Side-chain swaps in a nanobody against a type IIA topoisomerase A subunit

An arginine on a strand of the target stood out at this site, offering the binder both its charged side chain and its backbone. The target was the A subunit of a type IIA topoisomerase from Gammaproteobacteria, possibly just one domain of it, and the binder was a 117-residue nanobody. All structures and binding effects described here were computed, not measured.

Target sequence: MQDQRLIFKLAISAEKYLSVYKGHANKISTIASDGRRIEFSADNVRQFLTHDGIYGVFEMLITAEQKFLSIRRLR

Starting nanobody: QLQLVESGGGLVQAGGSLRLSCTASGSADTMGWFRQGPGKEREFVAVISRSGDEIYYVDSVKGRFTISRDNAKNTLYLQMNSLKSEDTAVYYCAALKRGRLVSRRYWGKGTRVTVSS

Numbering runs sequentially along each chain and follows no antibody scheme. The arginine was target Arg37, in a strand with Arg36, Ile38 and Glu39. The nanobody's CDR3 loop made backbone hydrogen bonds to that strand and reached Gln66 in a nearby target loop. Each mutant was compared with the reference, meaning the best design so far, initially the starting nanobody.

Making Arg100Tyr in the binder sent predicted binding sharply down. This CDR3 arginine had rested against target Gln66 and hydrogen-bonded to it through the backbone. The tyrosine mutant could not be placed reliably on the target, so its contacts were unknown, but a rigid ring may have fitted less easily than a flexible chain.

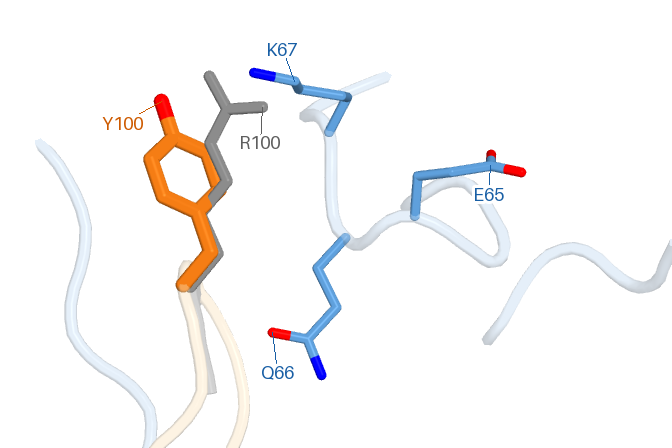
Binder swap Arg100Tyr, with the old side chain in gray, the new one in orange, and target Glu65, Gln66 and Lys67 in blue. Each close-up shows one of several predicted models, with close polar atoms joined by dashes; a bond that most other predictions lack is treated as absent in the text.

In this binder, Arg105Tyr greatly reduced predicted binding. Arg105, near the end of CDR3, had lain against target Arg36 despite their like charges. Removing that repulsion might have seemed helpful, yet the mutant had no dependable pose, and the contacts did not explain why.

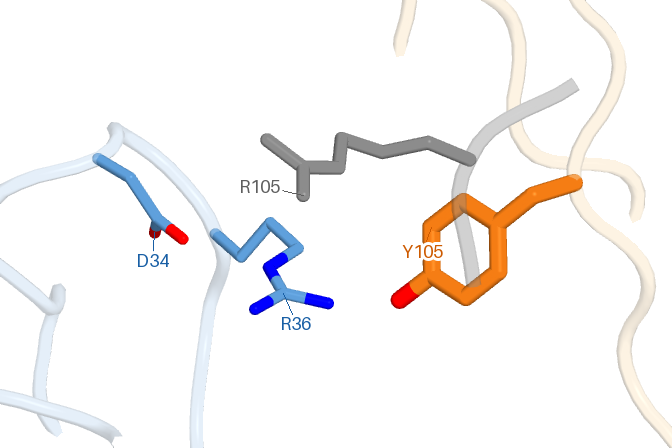
Arg105Tyr overlaid on the reference pose, with target Asp34 and Arg36.

When Val47Ile was modeled, the complex was strongly destabilized. Binder Val47, on the strand leading into CDR2, had only grazed target Gly35. Isoleucine adds just one carbon, but the binding geometry became uncertain, perhaps because there was little spare room.

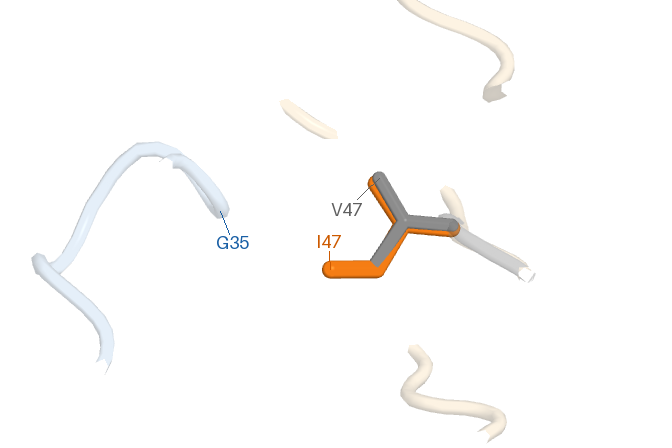
Val47Ile overlaid on the reference pose, with target Gly35.

For Arg104Glu, the predicted outcome was a large loss of affinity. Binder Arg104 had merely brushed target Gln66, and the glutamate mutant gave no trustworthy arrangement. So light a contact hardly accounted for the loss, although reversing a charge could have disturbed CDR3 itself.

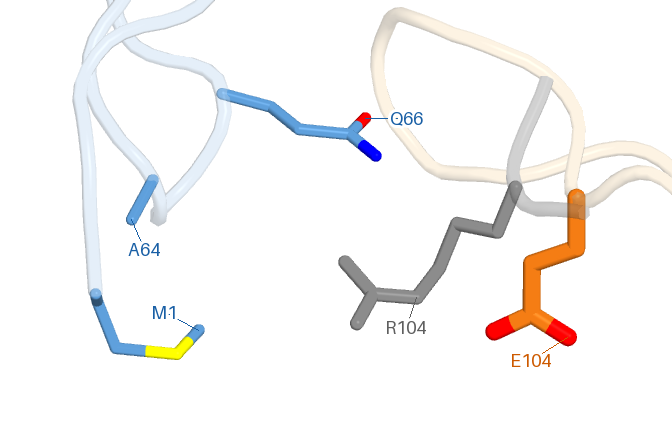
Arg104Glu with target Met1, Ala64 and Gln66.

The computed verdict on Arg98His was a heavy loss. Binder Arg98, also in CDR3, had formed a salt bridge with target Glu39, whereas the histidine mutant could not be positioned with confidence. A short, mostly neutral ring differs from arginine in both shape and charge, and this mutant alone could not separate the two.

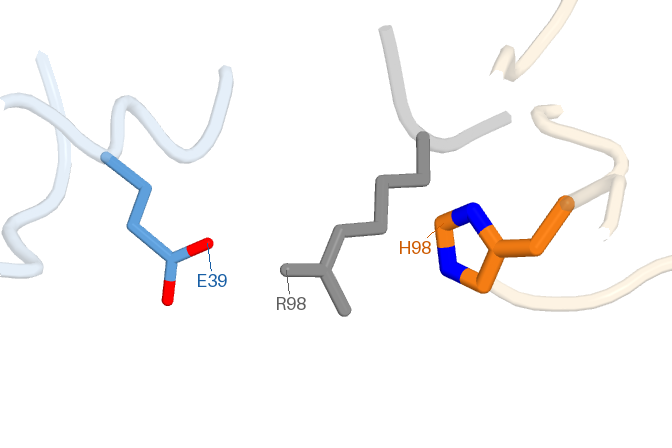
Arg98His overlaid on the reference pose, with target Glu39.

With Arg98Met in the binder, predicted binding went up sharply. The salt bridge gave way to methionine packing against target Arg37 and Glu39. Elsewhere, binder Val47 picked up target Ile31, while binder Leu101 lost touch with target Ile62. The positive charge was evidently dispensable, and a flexible, nonpolar chain probably lay along the carbon stems of the charged target residues better than histidine could. This mutant became the reference.

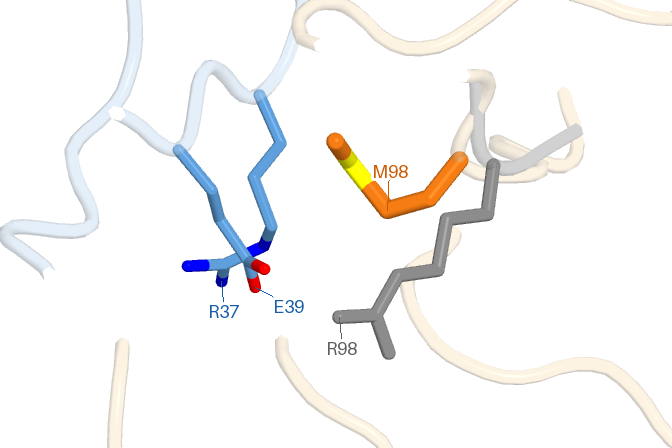
Arg98Met with target Arg37 and Glu39.

In that background, Ser103Arg severely reduced predicted binding. Binder Ser103 had sat against target Arg37, pairing backbone with backbone and also hydrogen-bonding to its main chain through the side chain. No convincing pose emerged with arginine, which plausibly brought too much bulk and positive charge toward target Arg36 and Arg37.

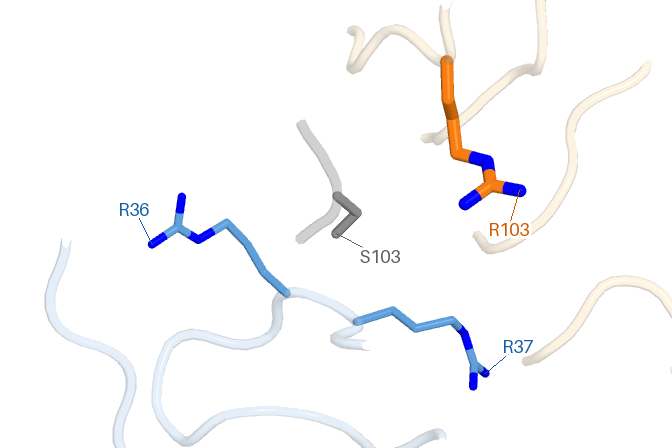
Ser103Arg overlaid on the reference pose, with target Arg36 and Arg37.

When Ser103Asp was modeled, the complex was stabilized. Aspartate kept the hydrogen bonds and packing with target Arg37 and also leaned on target Arg36. A small acid probably suited this positive patch, although no salt bridge appeared. The gain came despite lost packing between binder Phe34 and target Gly35, binder Val47 and target Ile31, and binder Val102 and target Ile62. The reference now carried both Met98 and Asp103.

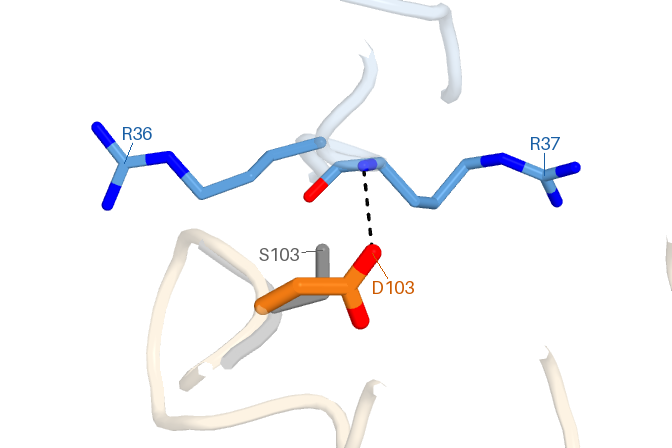
Ser103Asp with target Arg36 and Arg37.

For Val102Ala, the prediction was a steep drop in affinity. Binder Val102 had nestled among target Leu6, Arg36, Ile38 and Gln66, with a backbone hydrogen bond to Gln66. The alanine mutant had no well-defined placement, and its lone methyl group likely left this partly hydrophobic hollow underfilled.

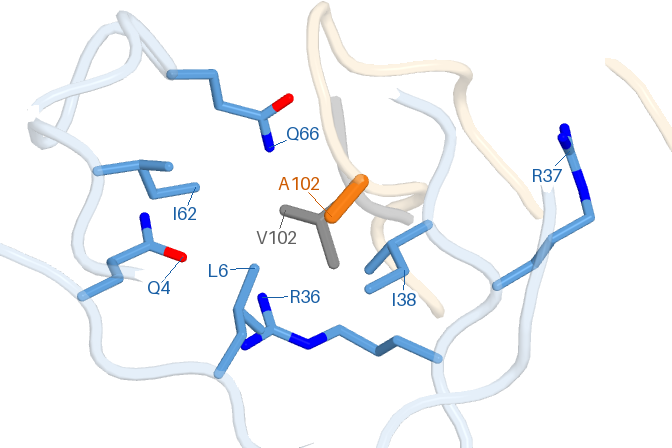
Val102Ala with target Gln4, Leu6, Arg36, Arg37, Ile38, Ile62 and Gln66.

On Gly99Val, the computed verdict was a large loss. Binder Gly99 had made only glancing contact with target Gln66, and with valine the pose was unresolved. Glycine can adopt backbone angles that a branched residue cannot, so the cost may have lain in the shape of CDR3.

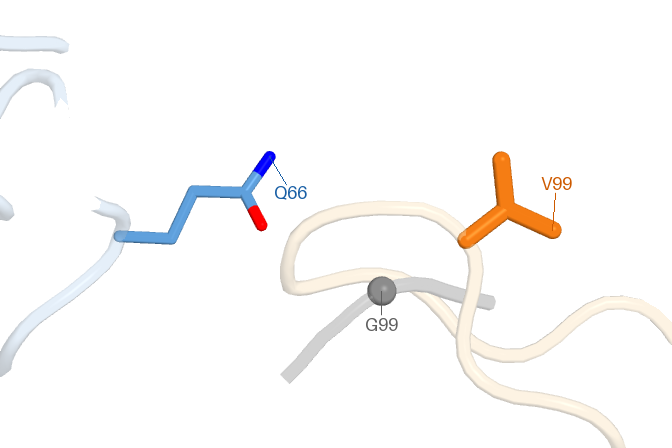
Gly99Val with target Gln66.

Making Met98Asp drove predicted binding far down. In the reference, the methionine had stretched across target Arg37, Ile38 and Glu39, while the aspartate mutant found no reliable fit. It presumably gave up that packing and set a negative charge near Glu39. Together with the histidine result, this suggested that the position needed length and flexibility.

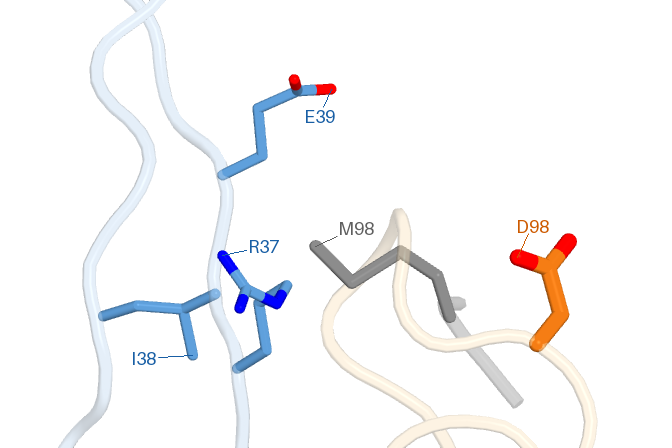
Met98Asp with target Arg37, Ile38 and Glu39.

In this binder, Glu54Gln left predicted binding about the same. Glu54, in CDR2, had formed a salt bridge with target Arg37, and glutamine kept no persistent contact with the target. The bridge therefore seemed to contribute little, as is common when water competes for charged groups. The reference kept its glutamate.

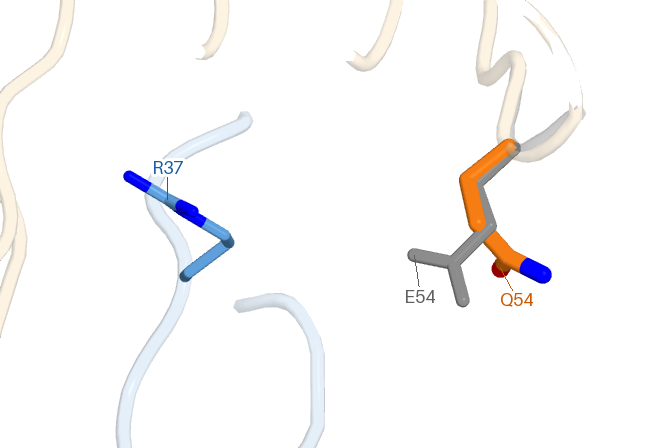
Glu54Gln with target Arg37.

When Asp103Phe was modeled, the complex was badly destabilized. The binder's aspartate had fitted against target Arg36 and Arg37 while hydrogen-bonding to the Arg37 backbone, but the phenylalanine mutant could not be located with any certainty. Like arginine before it, the ring may have been too large for a spot where the two backbones met.

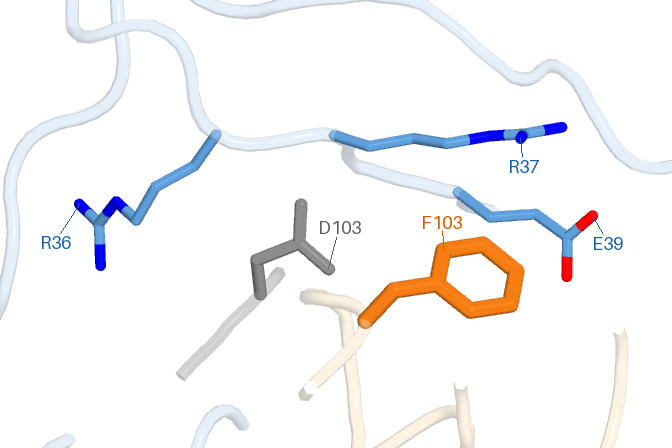
Asp103Phe with target Arg36, Arg37 and Glu39.

For Val102Thr, the predicted outcome was a major loss of affinity. Threonine has nearly the shape of valine, yet the mutant yielded no credible pose. The swap would have put a hydroxyl into a side chain that had touched target Leu6 and Ile38. Read alongside the alanine mutant, it implied that both size and nonpolar character mattered here.

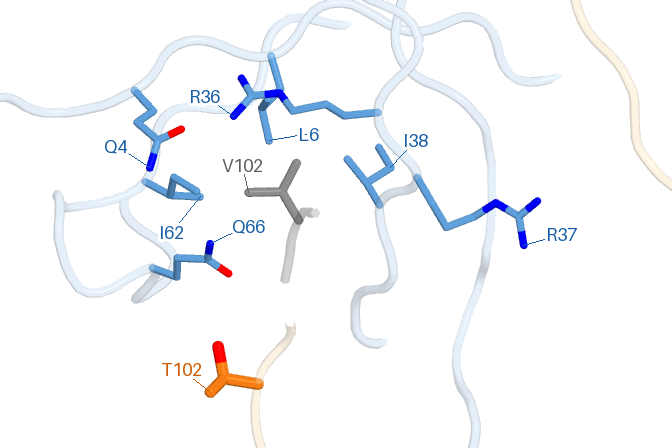
Val102Thr overlaid on the reference pose, with target Gln4, Leu6, Arg36, Arg37, Ile38, Ile62 and Gln66.

The computed verdict on Glu54Asp was a severe loss. The shorter acid lost the salt bridge to target Arg37 and made no lasting target contact, while binder Asp29 and Asp103 formed salt bridges with that arginine instead. Glutamine had shed the original bridge without penalty, so its absence could not be the whole reason. The rearrangement around Arg37 may have been unfavorable, but the contacts did not settle the matter.

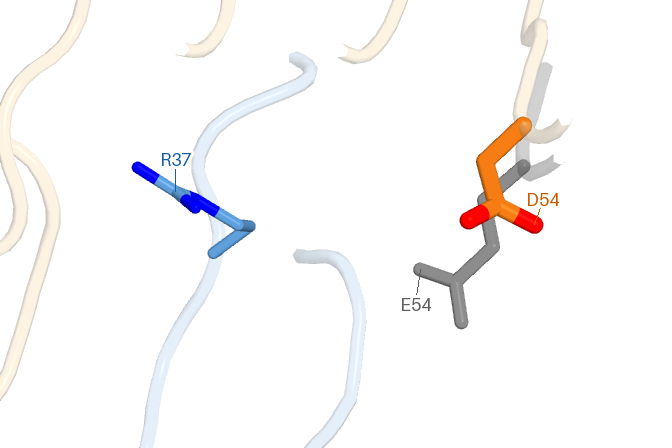
Glu54Asp with target Arg37.

With Val47Ala in the binder, predicted binding fell steeply. In the reference, Val47 had rested on target Gly35, and the alanine mutant's position on the target was uncertain. Since isoleucine had also fared poorly, albeit in the starting background, the position appeared to be sensitive to size in both directions.

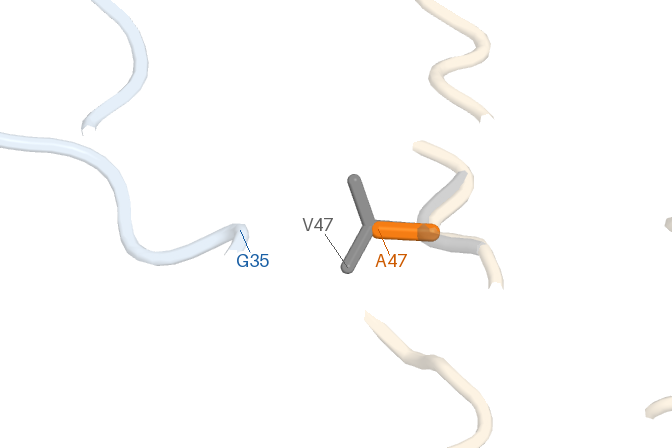
Val47Ala overlaid on the reference pose, with target Gly35.

The best design of the series carried Arg98Met and Ser103Asp. It ranked far above the starting nanobody in predicted binding, and its interface was modeled with moderate confidence.

Final nanobody: QLQLVESGGGLVQAGGSLRLSCTASGSADTMGWFRQGPGKEREFVAVISRSGDEIYYVDSVKGRFTISRDNAKNTLYLQMNSLKSEDTAVYYCAALKMGRLVDRRYWGKGTRVTVSS

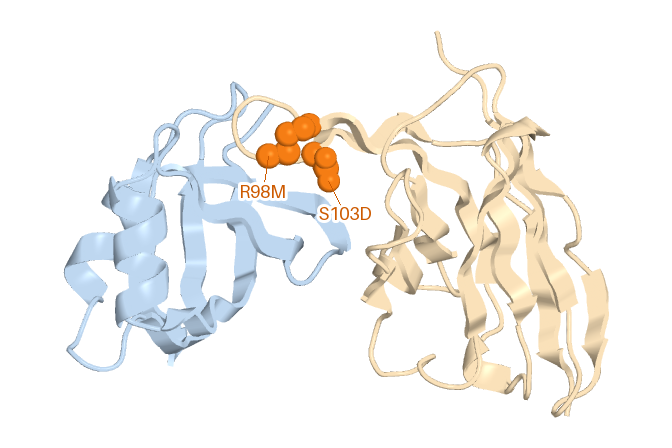
The whole final complex, with the target in pale blue, the binder in pale orange, and the side chains of binder Met98 and Asp103 as orange spheres.

For this target, the predictions favored a CDR3 paired with the target strand, through backbone hydrogen bonds from binder Leu101 to target Glu39 and from binder position 103 to target Arg37. Leu101, which was never swapped, also lay against target Phe40, Ile62, Gln66, Lys67 and Phe68. Around it, the preferred binder side chains were a long, flexible, nonpolar methionine at 98, a valine at 102 against target Leu6 and Ile38, and a small hydrogen-bonding residue at 103, with aspartate the best of those tried beside the target's arginines.

The predictions also favored keeping binder Val47, Gly99, Arg100, Arg104 and Arg105, even where their contacts looked slight or electrostatically awkward, and they accepted glutamate or glutamine at 54. They argued against histidine or aspartate at 98, a smaller or more polar residue at 102, bulk at 103, and a shortened acid at 54. Overall, close packing along the target strand seemed to matter more to predicted binding than preserving the starting salt bridges.